The target was a TIGR02757 family protein from Bacillota.

Target sequence: MYNKEEILRKVDILYNMWKKGSLGGEVMPEDANPHLEKSSLENYLYFTLPMALNYQRNSYKLWESALNTYNDEETNFVFNPKICLEKTFEDVQYALVKYKIALQKQKQTEIWLSLCKTFVELYDGDIRKLFDSLDNDVNKIKNFIQKENKKKFPYLSGTKICNYWLYVIYQYTDRKYKNINQLTVAPDTHVIQATHKLGLITDEELNRSDVQLIVVERWNELFKGTKYNPIDIHTPLWLWSRNGFKEVINVE

Starting minibinder sequence: MERLDLSPEERREAFRALKEAYAERMKELREALREAKERGASEEELERIRRAKKRVVEAFLRIFRML

Backbone model:
């Protein structure tokens, strides 16, 4: 059993360290990007399509692969849904494999093309309309993608991927959300380890098969009635763990 | 690959400088390539621009990995 007030004091310290740049700055996997105009459709697509493939792999390598793919004229077209649908499957597969955006070459090309088809069919290729049509409301967006249209958004509709994709869009585009408190931490290895290090989960809970759900729910519960949205702690936790917990979080 | 031994503030500044330089240079090279294609430039000239873009990306990633 954890002491809620003690954990919240540690959260305040960690969060403020991150805000001051004390946790290694802002070097996240997604920071390896082409630095496109934040409001542009191209920028939205760049941060959307590779996200569906961001599972069971190293995220730094994924975004390096995406950057190389974007900057090669032979392969750049994969980031345009309309052009992807004009190409053969084999042409798209080659482009996704050349710099290893796709590791599971058949399956991940299918995912990519399925998303391209959805974006063209629903939004004429302009995925910014998705956010506009749902009033920038996280609740409406999650319901639309994960419940009403799950099959149209393969992998992007996943609990972890959808949530983190919306956070990446928030960080790297001009998009502002209503109900941002509905974004949770994305419970990857770093977030789980940092959550355990703070004392919010026990050694037993750390070893459970459902530890990802426990971590998400525990942060949601802890932050109810506080100034924090659950997503606020994601990057501080992630960087702290990535930096090997060098930064000491003592409340004494 | 070893990360640079920088203070958090130094790392943040280094990344901002890297990002700004990369964005500016890549914008110039993308425009140069578009303009060269429009005027029907030789394949040799187009390839020089493509290699310059590739070198800029490689330099960015090399430094980024150290941050």
């Amino acid at each position: 059993m954890y002491n809620k007030e003690e954990i919240l004091r540690k959260v305040d310290i960690l969060y403020n360290m991150w805000k001051k740049g004390s946790l290694g700055g802002e070097v996240m996997p997604e920071d390896a990007n082409p630095h496109l105009e934040k409001s542009s459709l191209e920028n939205y697509l760049y941060f959307t399509l590779p996200m569906a493939l961001n599972y069971q792999r190293n995220s730094y390598k994924l975004w390096e692969s995406a950057l190389n793919t974007y900057n090669d004229e032979e392969t750049n077209f994969v980031f345009n849904p309309k052009i992807c649908l004009e190409k053969t499957f084999e042409d798209v597969q080659y482009a996704l494999v050349k710099y290893k955006i796709a590791l599971q070459k058949q399956k991940q090309t299918e995912i990519w093309l399925s998303l391209c088809k959805t974006f063209v069919e629903l939004y004429d290729g302009d995925i910014r309309k998705l956010f506009d049509s749902l009033d920038n409301d996280v609740n409406k967006i999650k319901n639309f993608i994960q419940k009403e249209n799950k099959k149209k958004f393969p992998y992007l509709s996943g609990t972890k991927i959808c949530n983190y994709w919306l956070y990446v869009i928030y960080q790297y585009t001009d998009r502002k959300y209503k109900n941002i408190n509905q974004l949770t931490v994305a419970p990857d290895t770093h977030v789980i380890q940092a959550t355990h290090k703070l004392g919010l989960i026990t050694d037993e809970e750390l070893n459970r098969s459902d530890v990802q759900l426990i971590v998400v729910e525990r942060w949601n519960e802890l932050f109810k009635g506080t100034k924090y949205n659950p997503i606020d702690i994601h990057t501080p936790l992630w960087l702290w763990s990535r930096n090997g917990f060098k930064e000491v979080i003592n409340v004494e | 690959m070893e990360r640079l031994d920088l203070s958090p503030e130094e790392r943040r500044e280094a990344f901002r400088a890297l990002k700004e330089a990369y964005a500016e240079r890549m914008k110039e090279l993308r425009e140069a390539l578009r303009e060269a294609k429009e005027r029907g430039a030789s394949e040799e000239e187009l390839e020089r621009i493509r290699r310059a873009k590739k070198r800029v990306v490689e330099a960015f990633l090399r430094i980024f990995r150290m941050l």

Every structure and binding outcome here was predicted by computer, and none was measured in an experiment.

The first variant carried V57S, in the binder's second helix, where Val57 rested against the target's Leu67 and Asn71. The replacement was predicted to make the binder bind worse. Serine formed a hydrogen bond with Asn71 but lost the contact with Leu67, and the binder's Met26 eased away from Asn71. A small polar group was probably a poor trade for valine's hydrophobic cover of the leucine. The starting design remained the baseline, the best design so far.

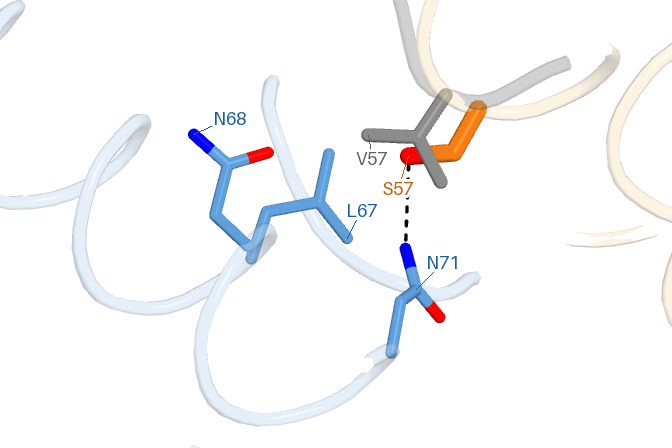
V57S beside the target's Leu67, Asn68 and Asn71, with the old side chain in gray, the new one in orange and target residues in blue. These views use one predicted model apiece and draw its polar contacts as dashes; a bond that most other predictions lack is treated as absent in the text.

Next came K53Y, one turn earlier in the same helix, at a lysine that only grazed the target's Asn71. In summary, the prediction was a large setback. The variant could not be placed on the target with confidence, so there were no reliable contacts to explain the result. A broad, rigid ring may have been harder to accommodate than a flexible lysine.

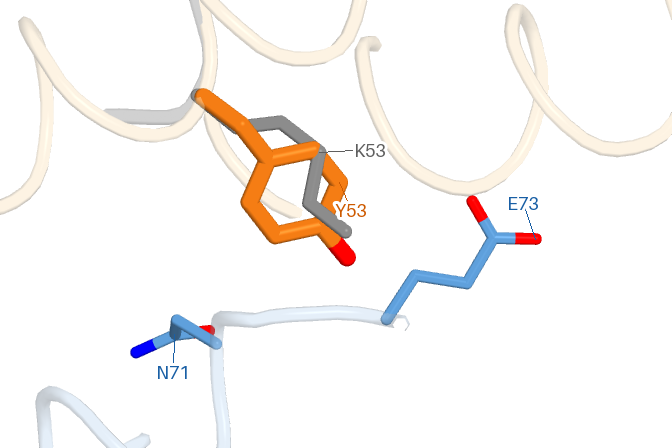
K53Y, shown with the target's Asn71 and Glu73.

F64H and R65L were made together near the end of the second helix. The binder's Phe64 lay against the target's Val27, Asp31, Ala32 and Tyr60, while its Arg65 formed a salt bridge with the target's Glu64. With both engineered in, the binder was expected to be a looser partner.

Histidine kept only the Val27 contact, and leucine leaned on Tyr60 with no charge to offer Glu64. The binder's Tyr22 also exchanged a hydrogen bond to the target's Asn71 for a contact with His35. Thinner packing and the missing salt bridge were both plausible costs, but their effects could not be separated.

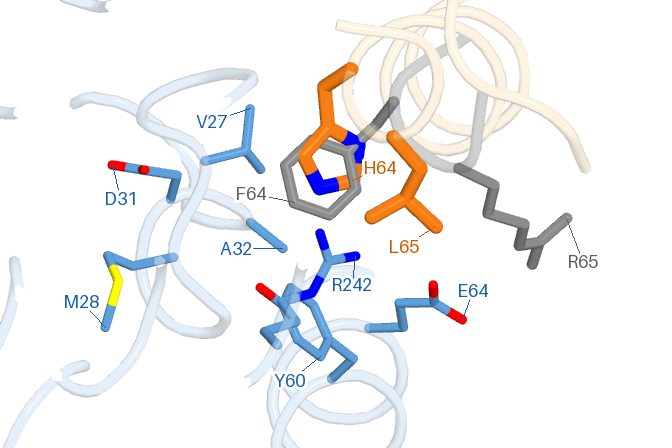
F64H and R65L among target residues including Val27, Asp31, Ala32, Tyr60 and Glu64.

L61R replaced a second-helix leucine that sat against the target's Glu64 and Leu67. In its presence, predicted binding appeared greatly diminished, and no dependable bound arrangement emerged. Arginine can pair with glutamate, but this position probably needed a nonpolar side chain that fitted against Leu67 and the carbon stem of Glu64.

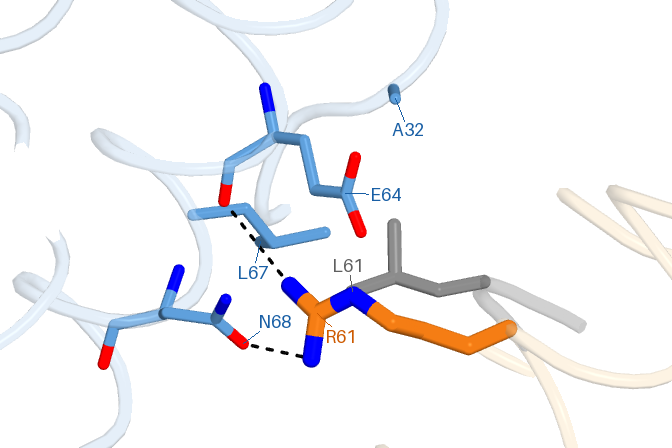
L61R with the target's Ala32, Glu64, Leu67 and Asn68.

P8G fell near the start of the binder's first helix, where Pro8 pressed against the target's Ser22. Bearing this replacement, the binder was predicted to bind much more strongly.

Glycine only skimmed the target's stretch from Gly21 to Gly24, but new contacts appeared around it. The backbone of the binder's Glu9 hydrogen-bonded to the backbone of Gly21. The binder's Arg3 bonded to the backbone of the target's Arg242, and its Asp5 formed a salt bridge with the target's Lys246. Removing the proline ring likely gave this end of the binder the room or flexibility to settle closer. This variant became the baseline.

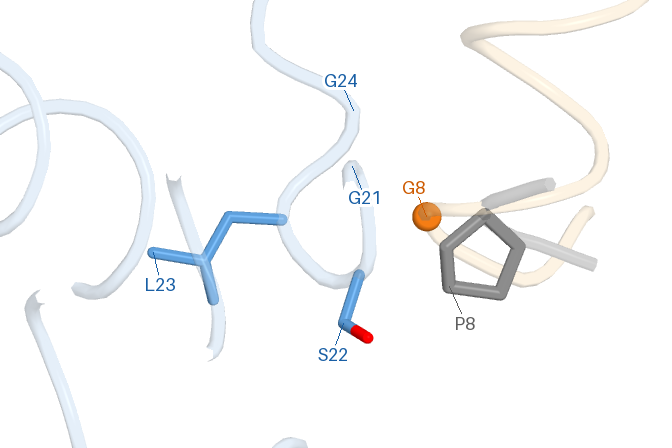
P8G beside the target's Gly21, Ser22, Leu23 and Gly24.

The next variant combined F15M and L61V. In the first helix, Phe15 touched the target's Glu26, Val27 and Asp31; in the second, Leu61 still met the target's Glu64 and Leu67. The double change hurt predicted binding badly, leaving the binder without a trustworthy position on the target. Both new residues were hydrophobic, which suggested that shape mattered too: methionine lacks a flat ring, and valine has less reach than leucine. Either or both could have been responsible.

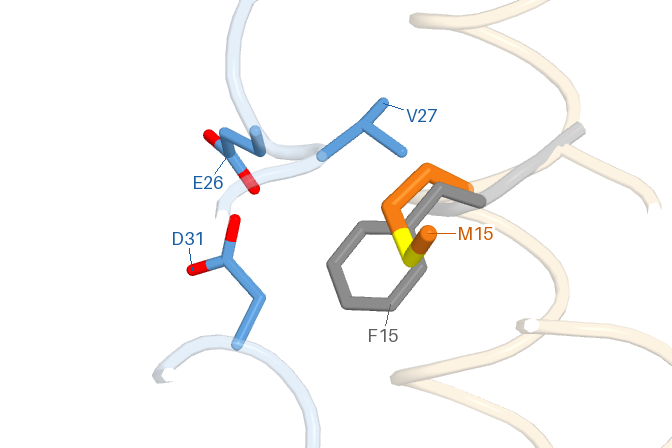
F15M with the target's Glu26, Val27 and Asp31.

R50P and R65K replaced two arginines of the second helix. Arg50 formed a salt bridge with the target's Glu73, and Arg65 both lay against and paired with the target's Glu64. Together, the replacements were predicted to make the binder bind far worse.

Lysine preserved the bridge to Glu64, but proline hardly reached Glu73, and the backbone bond between the binder's Glu9 and the target's Gly21 disappeared. Proline was the likelier culprit, since it removed a charge and tends to disrupt helices, although it was never tried alone.

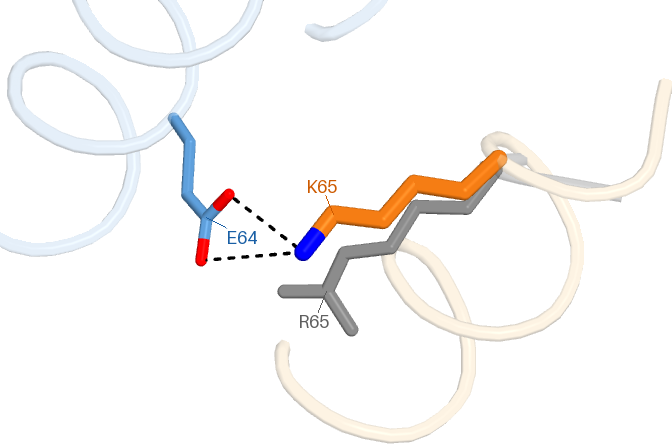
R65K next to the target's Glu64.

L33R changed a first-helix leucine that rested on the target's Glu73. The computed result amounted to a setback. Arginine kept that contact and added a salt bridge to Glu73, but the binder's Lys37 lost its own bridge to the same glutamate. The new charge seemed merely to displace an existing partner, at a site that the binder's Arg50 also served.

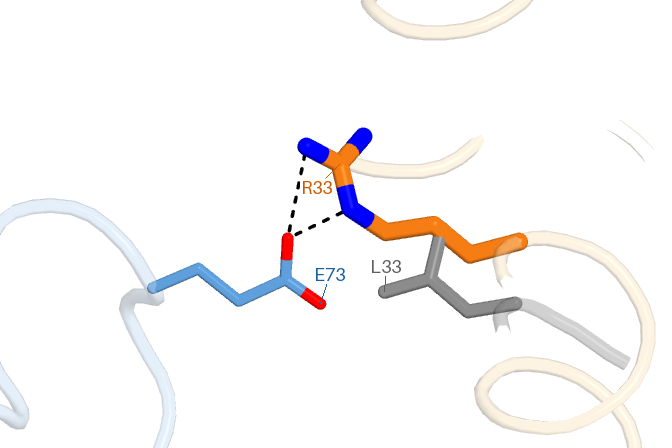
L33R next to the target's Glu73.

G8A added a methyl group at the binder's Gly8, which lightly brushed the target from Gly21 to Gly24. With alanine built in, the target was predicted to find the binder a much looser partner. Alanine pressed against Ser22 as proline had, and the polar links that the binder's Arg3, Asp5 and Glu9 had gained with glycine all vanished. This suggested that the benefit came from glycine itself, with even a methyl group enough to prevent the closer fit.

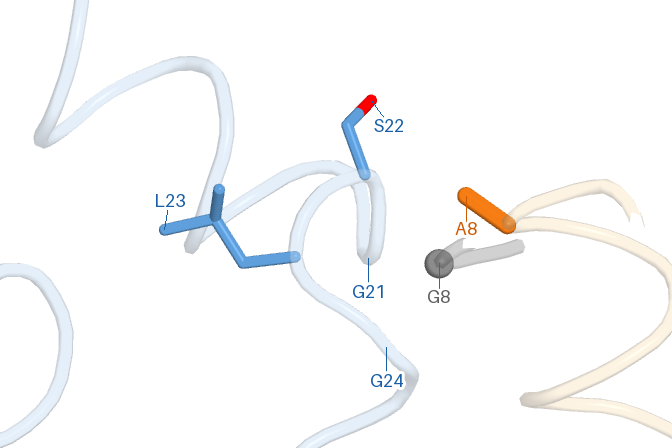
G8A alongside the target's stretch from Gly21 to Gly24.

F15K put a lysine in the first helix, where the ring of Phe15 met the target's Glu26, Val27 and Asp31. With it present, modelled binding appeared sharply reduced.

Locally, the lysine looked comfortable. It touched the same residues, hydrogen-bonded to the backbone of Glu26 and formed a salt bridge with Asp31. Farther away, however, the binder's Arg3 lost its hydrogen bonds to the target's Arg242 and Asn243, and its Asp5 lost the bridge to the target's Lys246. The new polar contacts may not have repaid those losses and the cost of drawing a charge out of water.

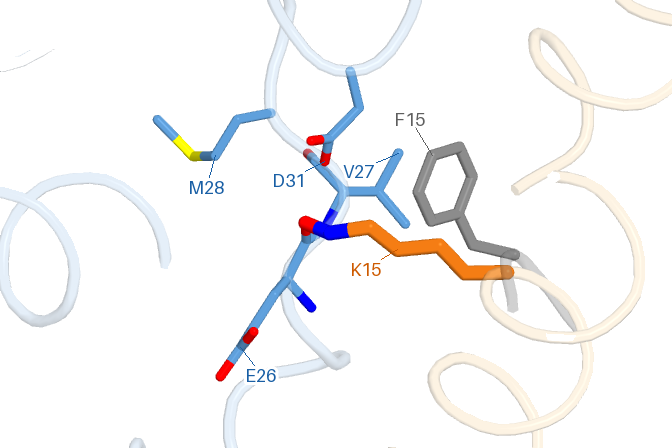
F15K with the target's Glu26, Val27, Met28 and Asp31.

R3W lay in the binder's opening loop. Arg3 hydrogen-bonded to the target's Asn243 and the backbone of Arg242, but it also lay against Arg242, bringing like charges together. Carrying tryptophan there, the binder was predicted to bind more strongly.

Trp3 made no lasting contact with the target, and the links from the binder's Asp5 and Glu9 were lost. Along the first helix, though, Arg12 now met the target's Glu26, and Lys19 formed a salt bridge with the target's Asp31. The gain may have come from relieving charge repulsion and letting the helix engage this acidic patch. R3W joined P8G in the baseline.

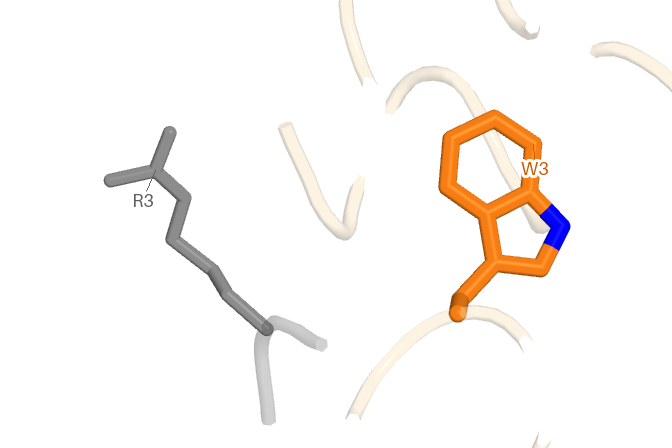
R3W, with the old binder laid onto the new pose and no target residue close enough to be drawn.

M26N and F60R changed one residue in each helix. The binder's Met26 made only glancing contact with the target's Asn71, while its Phe60 nestled against the target's Asp31, Ala32 and Leu67. The paired change severely hurt computed binding.

Asn26 stayed at the fringe of Asn71, and Arg60 traded the ring's packing for a hydrogen bond to the backbone of the target's Asn33. Other hydrogen bonds to the target's backbone were reshuffled, with gains for the binder's Arg12 and Lys53 and losses for its Tyr22 and Arg30. Putting a charge on a partly hydrophobic patch seemed the likelier problem, though M26N could have contributed.

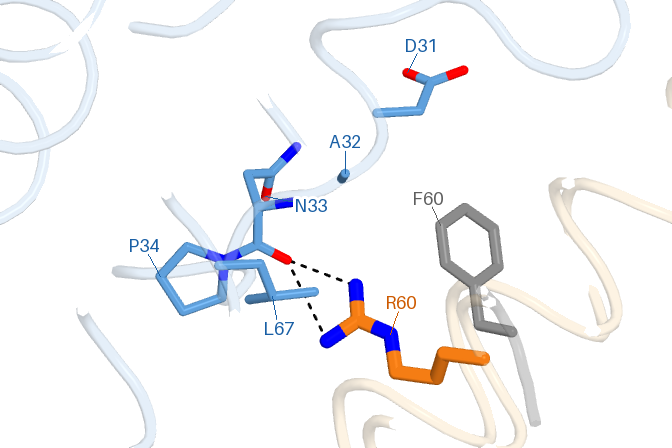
F60R among the target's Asp31, Ala32, Asn33, Pro34 and Leu67.

Y22L and F64L exchanged an aromatic residue in each helix for leucine. The binder's Tyr22 touched the target's His35 and hydrogen-bonded to the backbone of Asn33, while its Phe64 contacted the target's Val27, Pro29, Ala32 and Tyr60. According to the prediction, the pair made the binder bind better.

Leu22 had no consistent partner on the target, and Leu64 fitted against Val27, Asp31 and Ala32. The binder's Arg12 and Arg16 both gained salt bridges to the target's Glu26, although its Phe15 lost touch with Val27. The smaller side chains may have allowed the helices to reseat, but neither could be credited alone. Both were carried into the baseline.

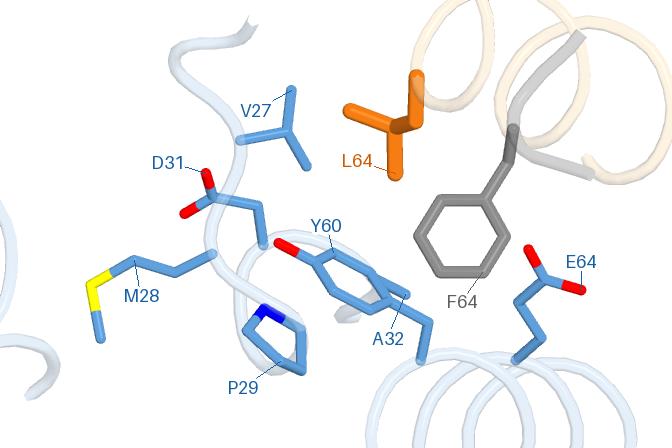
F64L with target residues including Val27, Pro29, Asp31, Ala32 and Tyr60.

W3R and R30K followed. The binder's Trp3 still had no stable contact, whereas Arg30, in the first helix, lay along the target's Pro34 and Tyr70 and hydrogen-bonded to the backbone of Pro34. The predicted outcome was a major setback.

The restored Arg3 found no regular partner, and Lys30 lost Pro34 and scarcely reached Tyr70. The bridge from the binder's Arg12 to the target's Glu26 also went. Lysine probably could not reproduce the reach and flat hydrogen-bonding tip of arginine, but undoing the earlier gain at position 3 may have cost something as well.

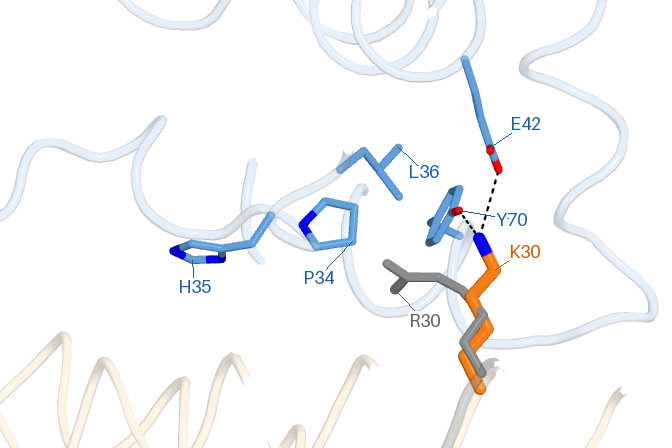
R30K with target residues including Pro34, His35 and Tyr70.

K53I revisited the second helix, where Lys53 now hydrogen-bonded to the target's Asn71 through both its backbone and its side chain. With isoleucine engineered in, the binder was expected to be a far looser partner.

Isoleucine lay against Asn71 without those bonds. The binder's Arg30 picked up a hydrogen bond to Asn71, while its Arg16 sat less closely against the target's Glu26. Taken with K53Y, this suggested that the position suited a flexible, charged side chain better than a bulky, largely nonpolar one. The baseline stayed as it was.

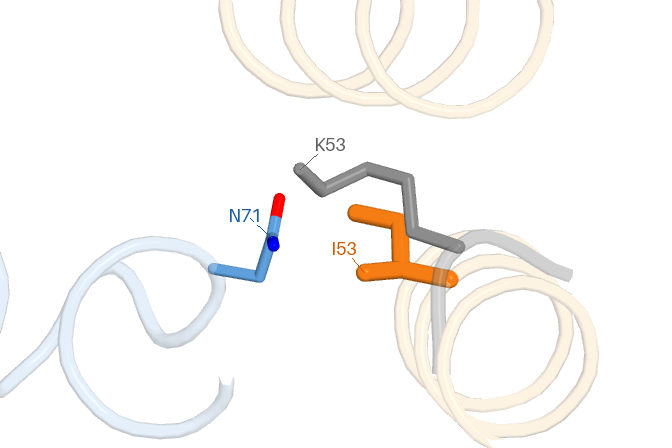
K53I next to the target's Asn71.

The best design overall therefore carried R3W, P8G, Y22L and F64L. It was predicted to bind far better than the starting design, and its interface was modelled with confidence.

Final sequence: MEWLDLSGEERREAFRALKEALAERMKELREALREAKERGASEEELERIRRAKKRVVEAFLRILRML

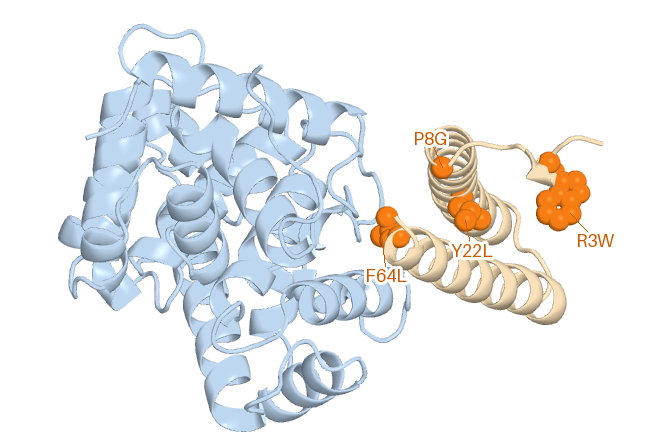
The whole final complex, with the target in pale blue, the binder in pale orange and the side chains changed by R3W, P8G, Y22L and F64L as orange spheres.

For this target, the predictions favored a hydrophobic face on the binder's second helix. Val57, Phe60 and Leu61 gathered around the target's Leu67, and the binder's Leu64 covered the target's Val27, Asp31 and Ala32. Every variant that put a polar or charged residue on this face fared worse.

Around it, the predictions favored long, positively charged side chains. The binder's Arg12 and Arg16 paired with the target's Glu26, its Lys37 and Arg50 with Glu73, and its Arg65 with Glu64. The binder's Arg30 reached the target's Pro34 and Tyr70, and its Lys53 hydrogen-bonded to Asn71. Elsewhere on the binder, the preferred residues were glycine at position 8, tryptophan over arginine at 3, phenylalanine at 15, and leucine at 22 when paired with leucine at 64.

The predictions argued against even a small side chain at binder position 8, a bulky uncharged one at 53, a lysine at 15, another positive charge crowding the target's Glu73 and, less certainly, a proline within the second helix. A new hydrogen bond or salt bridge was a poor guide by itself, since several variants gained one while giving up other contacts and were predicted to bind more weakly.